Q: The target is a Tat pathway signal sequence domain protein from an unclassified Neisseria, possibly just one domain of it: MKTTVLTTALAALTLAALPAAGAEENANRRACRLGAELFYIINDAAINGQTEQQAMSRAENAVTQKFPGAGQELYHRLRDSGHLAQKFREMKSFDQTADKNIGTADKLRRNKESYAQALQKCAAEN

The starting binder is a nanobody: QVQLVESGGGLVQAEGSLRLSCLVSGDTSGAFAIGWYRQAPGKQREFVARIFLGIIIQYADSVRGRFTISKDNSKKTLYLQMGSLQPEDTAVYYCRLSGFDDYWGQGTQVTVSS

Predicted complex (target, then binder):
């Protein structure tokens, strides 16, 4: 009964027993949008030669402004696991090796286009 | 360039289990998600399960609790463990890598007999 409900990723919302601000966006779409946002930010930071600390600060600020509630909780797990920082290091390595023959302006444009496409897919697939 | 090769499909009885594999080759640093989609005959391709940024796991509601997605980075292989299979799970299953570009595998057939 109640244990079946607790097996979902959304059990934290029900366990809080708080009046929701509204579940306007389903959890899958929210996770998709968060992933797209974070990927955009860390790649933009890598292209612009920013430090890991700068990239992580930008990610934190964006999540605070755009992803309150359950989205922020998901971000905290990603941050605290170290996986976001690790992905930044992978993006920085990719930028310096696999993408070395692409100019900075083209990299920035591709990142913006990829972000826009990702958001469109988040809406279409969830 | 990235290539994805699925394997492990086949015929299985209802309530049975099957594990799909997706071997990933090439540089995946430009990707933010990897996952599984499926397409049953006459239906649109639909999301099954995916991993964002190495740790954020999502499942379609129809498979949650029955399917488990996982990844072995040392083998560059994505897995989908499918349990409690039903005839409605019959489809071609595709591995997908999403990022700057989208890459799809060729697909592997899963057939669940009643």
């Amino acid at each position: 009964m109640k244990t079946t409900v607790l097996t979902t990723a959304l059990a934290a919302l029900t366990l809080a027993a708080l009046p929701a601000a509204g579940a306007e966006e389903n959890a899958n779409r929210r996770a998709c949008r968060l992933g797209a946002e974070l990927f955009y930010i860390i790649n933009d930071a890598a292209i612009n030669g920013q430090t890991e600390q700068q990239a992580m600060s930008r990610a934190e600020n964006a999540v605070t402004q755009k992803f309150p509630g359950a989205g922020q909780e998901l971000y905290h797990r990603l941050r605290d696991s170290g996986h976001l920082a690790q992905k930044f290091r992978e993006m920085k390595s990719f930028d310096q090796t696999a993408d070395k023959n692409i100019g900075t302006a083209d990299k920035l444009r591709r990142n913006k286009e990829s972000y826009a496409q990702a958001l469109q897919k988040c809406a279409a697939e969830n | 360039q990235v290539q994805l090769v699925e394997s492990g499909g086949g015929l299985v009885q209802a309530e049975g289990s099957l594990r799909l594999s997706c071997l990933v080759s090439g540089d995946t640093s430009g990707a933010f998600a990897i996952g599984w989609y499926r397409q049953a005959p006459g239906k649109q391709r639909e999301f099954v399960a995916r991993i964002f940024l190495g740790i954020i796991i999502q499942y379609a509601d129809s498979v949650r609790g029955r399917f488990t997605i996982s990844k072995d980075n040392s083998k560059k292989t994505l897995y989908l463990q499918m349990g409690s299979l039903q005839p409605e799970d019959t489809a071609v299953y595709y591995c997908r890598l999403s990022g700057f570009d989208d890459y799809w595998g060729q697909g592997t057939q899963v057939t669940v007999s009643s």

How does it sit?

A: It lies against a mostly helical surface. Numbering each chain sequentially, CDR1 makes backbone hydrogen bonds to target Lys87, CDR2 covers target Leu38, Leu74 and Leu78, and Phe100 of CDR3 nestles among target Phe39, Met91 and Phe94. Binder Arg50 and Arg96 form salt bridges with target Glu125. All structures and binding effects here are computed, not measured.

Q: The first round swaps Arg50→Gln and Tyr59→Ile in CDR2. What is the predicted effect on binding?

A: Decline. Arg50 bonds with target Glu125 and Asn126, and the Tyr59 backbone with target Asn28. The variant has no reliable placement. Losing the charge may matter, but the swaps can't be separated.

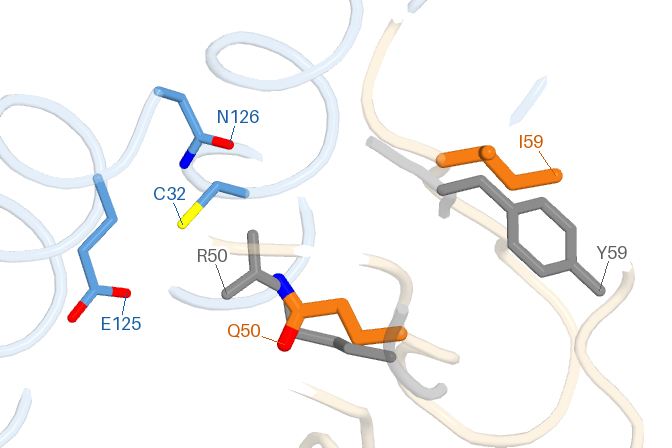
Arg50→Gln and Tyr59→Ile with target Cys32, Glu125 and Asn126; close-ups show old side chains in gray, new ones in orange and target residues in blue. Each close-up shows one of several predicted models, with close polar atoms joined by dashes; the description keeps to bonds found in a majority of the models.

Q: Is Leu53→Ala, in CDR2, harmful or helpful?

A: Harmful, the prediction suggests. Leucine rests against target Leu38 and Leu78, and with alanine no convincing complex emerges. A methyl group is probably too short for that hydrophobic patch.

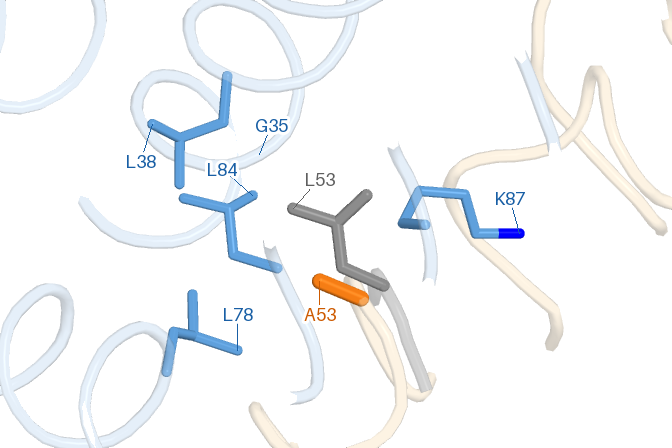
Leu53→Ala with target Gly35, Leu38, Leu78, Leu84 and Lys87.

Q: Is binding impaired by Phe52→Ile next door?

A: Not at all; it's predicted to be greatly enhanced. Phenylalanine touches target Cys32, while isoleucine reaches Gly35 too. Binder Leu53 trades target Leu78 for Phe39, binder Phe32 and Phe47 gain contacts, and Gln58 loses some. The smaller side chain may let the loop settle closer to the helix. This becomes the baseline.

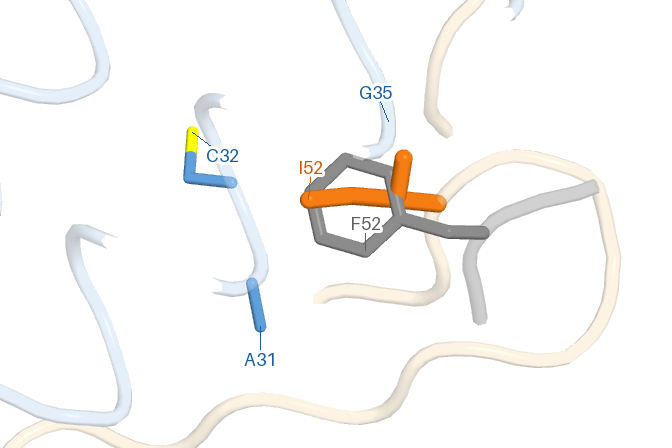
Phe52→Ile with target Ala31, Cys32 and Gly35.

Q: How would you sum up Gly99→Glu, in CDR3?

A: A steep predicted decline. The glycine backbone hydrogen-bonds to target Ser114, whereas glutamate finds no lasting partner. The tight approach may leave no good place for a charged side chain.

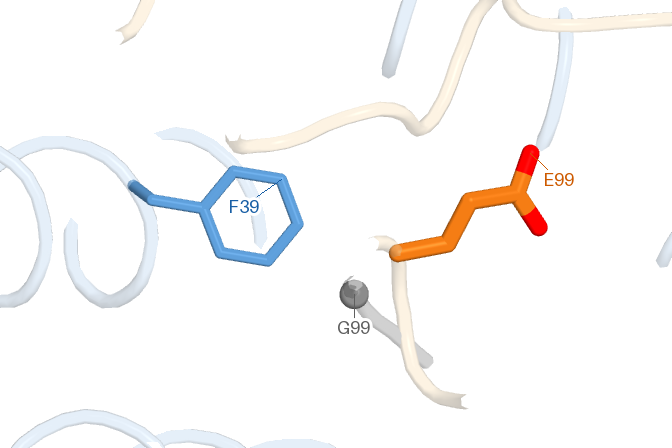
Gly99→Glu with target Phe39.

Q: Does Leu53→Arg help or harm?

A: It harms badly, as modelled. Leucine lies against target Gly35, Leu38, Phe39 and Lys87. With arginine the nanobody binds differently, and the new side chain meets target Asn43, Ile47, Asp95 and Lys107. Despite a salt bridge to that aspartate, the new arrangement seems a poor replacement for the hydrophobic fit.

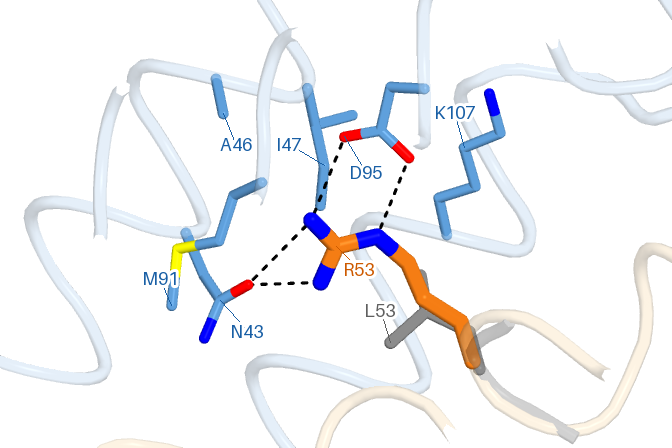
Leu53→Arg, with the old binder laid onto the new pose, near target Asn43, Ile47, Asp95 and Lys107.

Q: Does Ser29→Asn, in CDR1, impair binding?

A: Yes, it's predicted to. Serine touches target Phe94, and its backbone hydrogen-bonds to target Lys87. Asparagine keeps Phe94 and adds Glu90 but loses the bond, perhaps because its bulk nudges the loop.

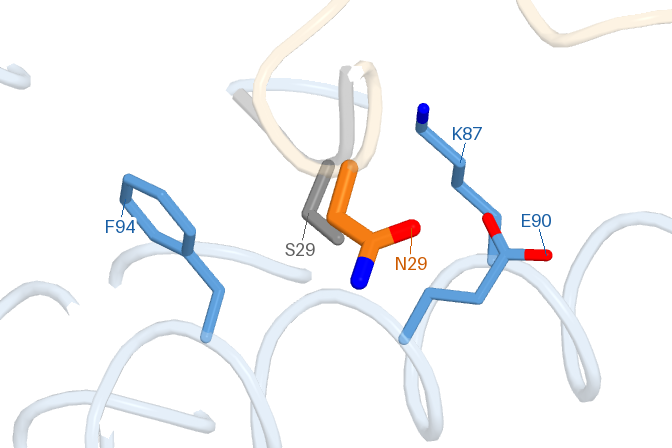
Ser29→Asn with target Lys87, Glu90 and Phe94.

Q: A verdict on the expected effect of Ser29→Leu with Arg96→Lys in CDR3?

A: Decline. Leucine keeps the backbone bond and adds contact with target Glu90. Lysine loses arginine's salt bridge to target Glu125 while staying near the like charge of target Lys121. That looks costly, though neither swap is isolated.

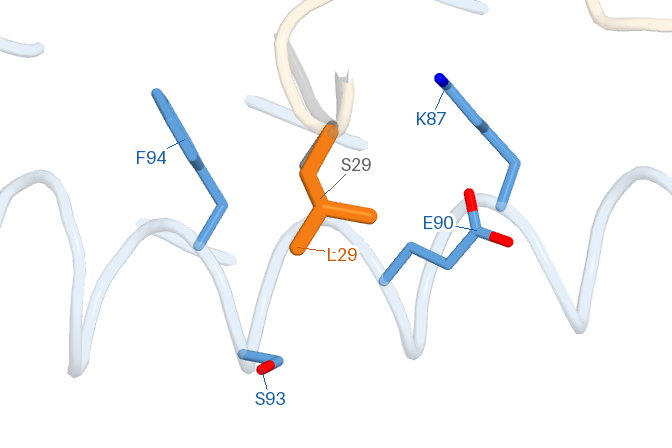
Ser29→Leu with target Lys87, Glu90, Ser93 and Phe94.

Q: Are Ile52→Pro and Phe100→Tyr together harmful or helpful?

A: Very harmful, by the prediction. In the baseline, Ile52 meets target Cys32 and Gly35, and Phe100 fills a pocket of target Phe39, Asn43, Met91, Phe94, Arg110 and Asn111. The variant cannot be placed with any certainty. Proline could distort CDR2, but this round alone can't assign blame.

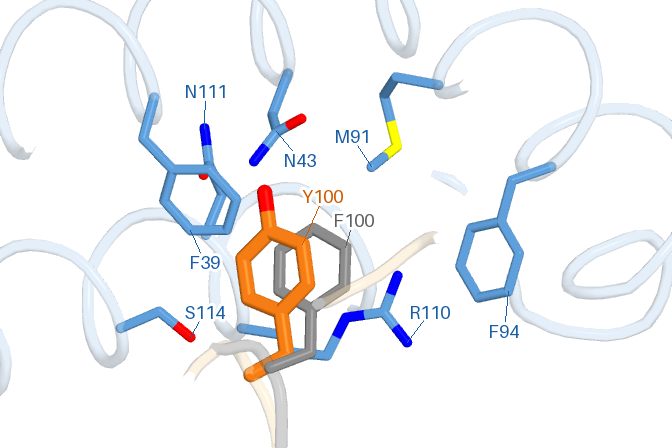
Phe100→Tyr, with the variant laid onto the earlier pose, near target Phe39, Asn43, Met91 and Phe94.

Q: Is binding impaired by Ser29→Glu with Phe100→Leu?

A: Yes, severely, in the model. Glutamate touches target Glu90 and Phe94 but loses the backbone bond to Lys87, and leucine retains only target Phe39 from the pocket. Charge repulsion and an underfilled pocket could both contribute.

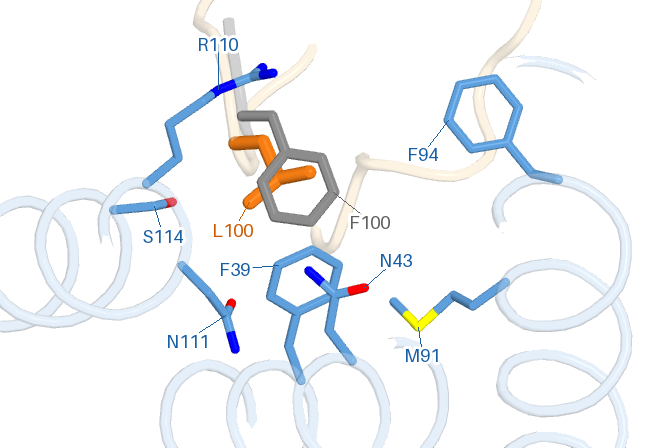
Phe100→Leu with target Phe39, Asn43, Met91, Phe94 and Arg110.

Q: And the predicted consequence of Phe100→Asn alone?

A: Decline. Asparagine hydrogen-bonds to target Asn43 but gives up the ring's packing throughout the pocket. A small polar group apparently can't replace that broad surface.

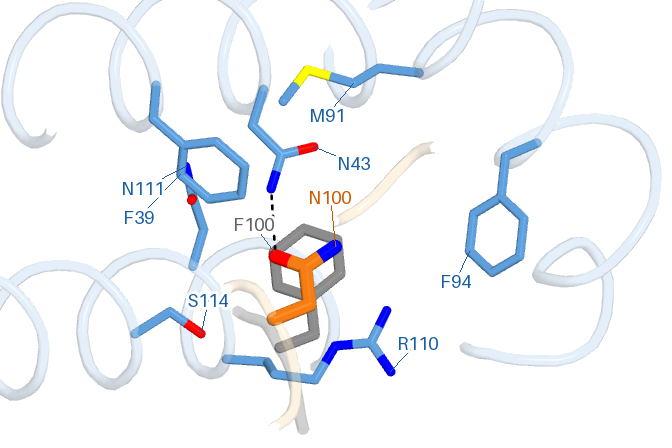
Phe100→Asn with target Phe39, Asn43, Met91, Phe94 and Arg110.

Q: Is Ile52→Met with Gly99→Trp helpful or harmful?

A: Harmful, as computed. Methionine keeps target Cys32 but loses Gly35. Tryptophan preserves the backbone bond to target Ser114, bonds to Asn111 and spreads over Ala36, Phe39, Tyr40, Tyr115 and Ala118. Meanwhile CDR1 loses contacts, including the bond from Ser29 to target Lys87, so the local gain may come at that loop's expense.

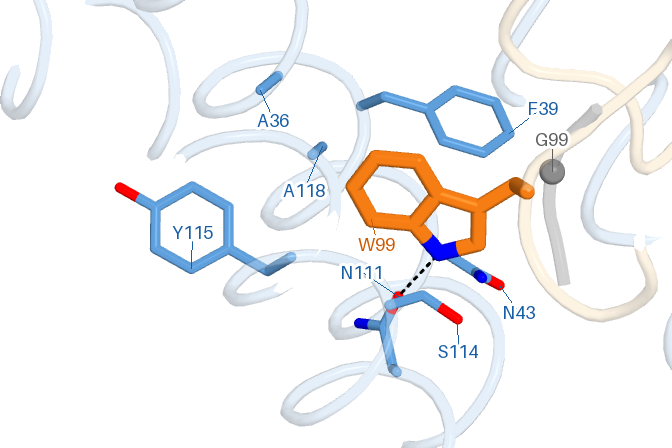
Gly99→Trp with target Ala36, Phe39, Asn111, Ser114, Tyr115 and Ala118.

Q: Does Ala31→Asp, in the binder's CDR1, impair binding?

A: No, predicted binding is about the same. Aspartate keeps alanine's backbone bond to target Lys87 and adds a salt bridge to it. Binder Ser29 and Leu53 both lose hold of that lysine, which may cancel the gain. The baseline keeps alanine.

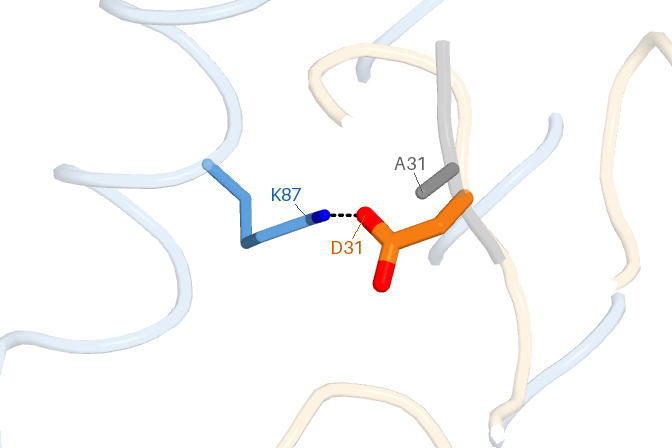
Ala31→Asp with target Lys87.

Q: In brief, what change is expected from Phe100→Tyr alone?

A: Essentially none. Tyrosine keeps most of the pocket, trades target Asn111 for Ser114 and hydrogen-bonds to Asn43. Either ring seems to serve, which points to proline as the likelier problem in the earlier pair. Phenylalanine stays.

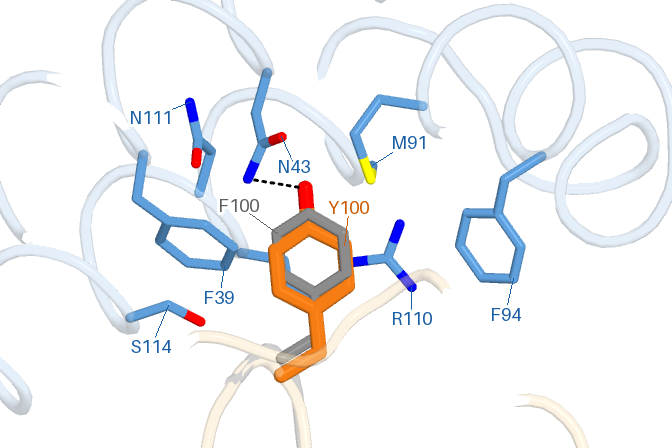
Phe100→Tyr with target Phe39, Asn43, Met91, Phe94, Asn111 and Ser114.

Q: Is Ser29→Ala harmful or helpful?

A: Helpful, the prediction indicates. Alanine keeps the backbone bond to target Lys87 and the contact with Phe94, and adds Glu90. Leucine makes those same contacts in its less successful variant, so contacts alone don't explain the gain; a small nonpolar group may simply fit best. Ala29 joins the baseline.

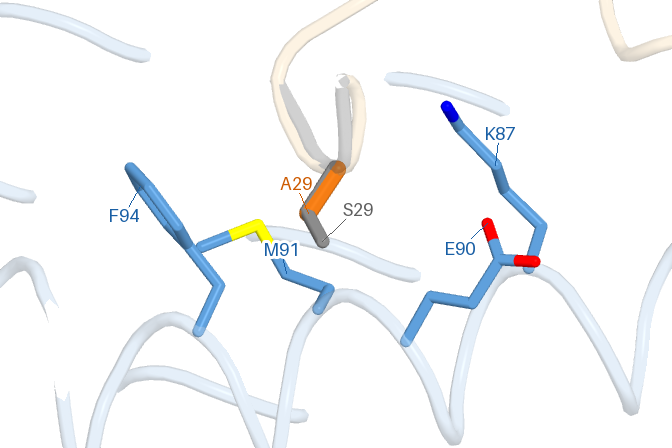
Ser29→Ala, with the old binder laid onto the new pose, near target Lys87, Glu90, Met91 and Phe94.

Q: On this baseline, is binding impaired by Leu53→Ala?

A: Yes, heavily, as modelled. Where leucine covers target Gly35, Leu38, Phe39 and Lys87, alanine only grazes Gly35 and Leu78. Binder Gly99 also loses its bond to target Ser114, suggesting that the leucine steadies more than its own loop.

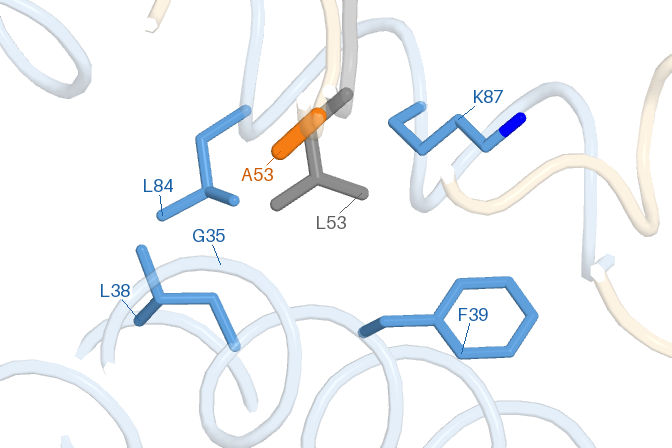
Leu53→Ala with target Gly35, Leu38, Phe39, Leu84 and Lys87.

Q: How would you sum up Leu53→His with Phe100→Met?

A: A sharp predicted decline. Both the leucine's patch around target Leu38 and the ring's pocket around target Met91 get new occupants, and no dependable binding mode results. Histidine's polarity, the missing ring or both could be responsible.

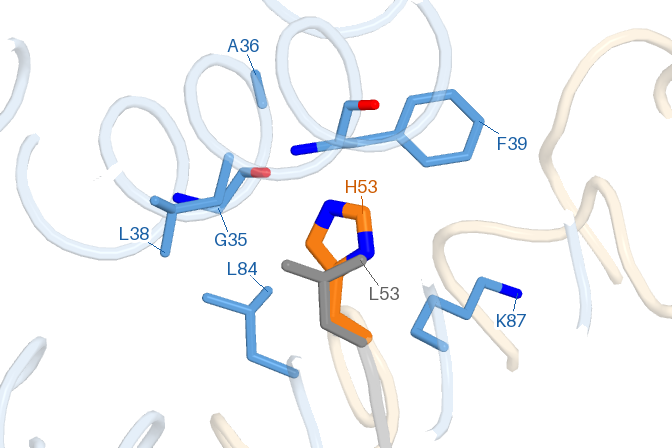
Leu53→His, with the variant laid onto the earlier pose, near target Gly35, Leu38, Phe39 and Lys87.

Q: Do Ala33→Ile in CDR1 and Gln58→Asn in CDR2 harm or help?

A: They help, in the prediction. Alanine has no stable contact, and isoleucine just brushes target Cys32. Glutamine bonds to the backbone of target Asn28, and the shorter asparagine still bonds to that residue. The nanobody shifts: Arg50 gives up target Glu125 for Asn28, Cys32 and Asn126, while binder Phe32 and Phe47 lose some packing. The reseating may explain the gain, but neither swap can be credited alone. Both enter the baseline.

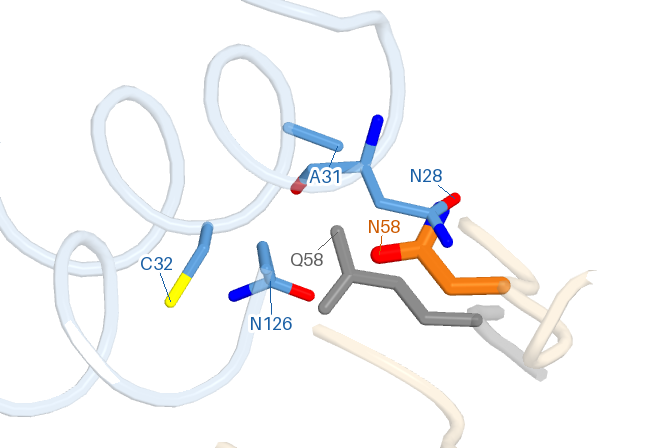
Gln58→Asn with target Asn28, Ala31, Cys32 and Asn126.

Q: With that shift, does Leu53→Arg impair binding?

A: Yes, the predicted loss is large. Leucine now sits against target Gly35, Leu38, Leu78 and Lys87, and the arginine variant has no credible position on the target. A long, positive side chain probably suits neither the leucines nor the nearby lysine.

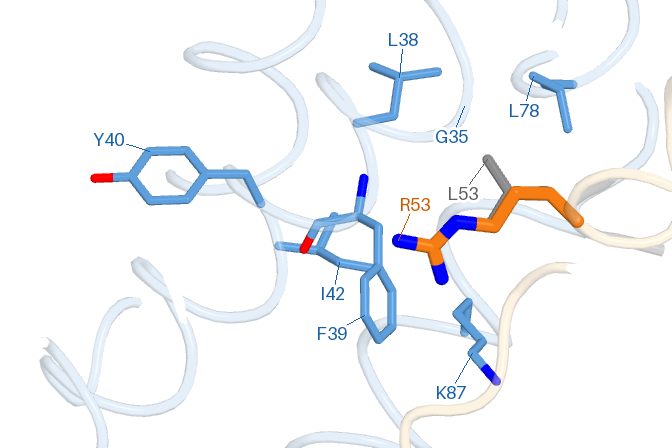
Leu53→Arg, with the variant laid onto the earlier pose, near target Gly35, Leu38, Leu78 and Lys87.

Q: Which design is best overall?

A: The one carrying Ser29→Ala, Ala33→Ile, Phe52→Ile and Gln58→Asn. It is predicted to bind far better than the start, with a confidently modelled interface. Its sequence is: QVQLVESGGGLVQAEGSLRLSCLVSGDTAGAFIIGWYRQAPGKQREFVARIILGIIINYADSVRGRFTISKDNSKKTLYLQMGSLQPEDTAVYYCRLSGFDDYWGQGTQVTVSS

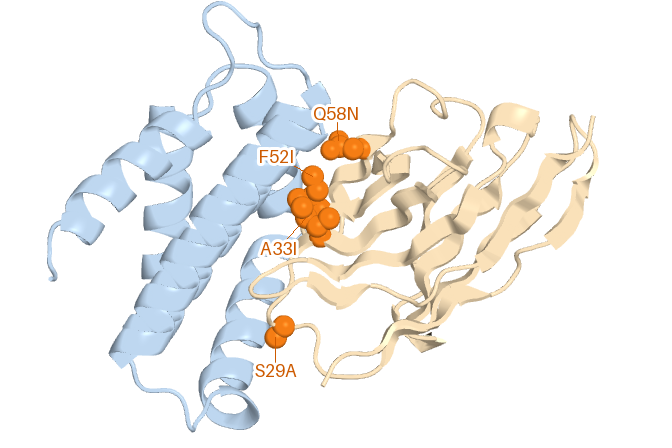
The whole final complex, with the target in pale blue, the binder in pale orange and side chains that differ from the start as orange spheres.

Q: What does this target want from a binder?

A: The predictions favor two hydrophobic anchors: leucine at binder position 53, against target Gly35, Leu38 and Leu78, and phenylalanine or tyrosine at 100, in the pocket by target Phe39 and Met91. Around them, they favor compact side chains: isoleucine at 52, alanine at 29 and glycine at 99, with the CDR1 backbone bonded to target Lys87. At the polar edge, they favor the pairing of Ile33 with Asn58, which meet target Cys32 and Asn28 respectively. Binder Arg50 and Arg96 seem worth keeping, though each is changed only alongside another swap.

They disfavor shrinking or charging position 53, removing the ring at 100, putting glutamate at 99 and enlarging 29. A new salt bridge or a wider contact patch brings no predicted benefit in the rounds where it loosens the existing hold on target Lys87.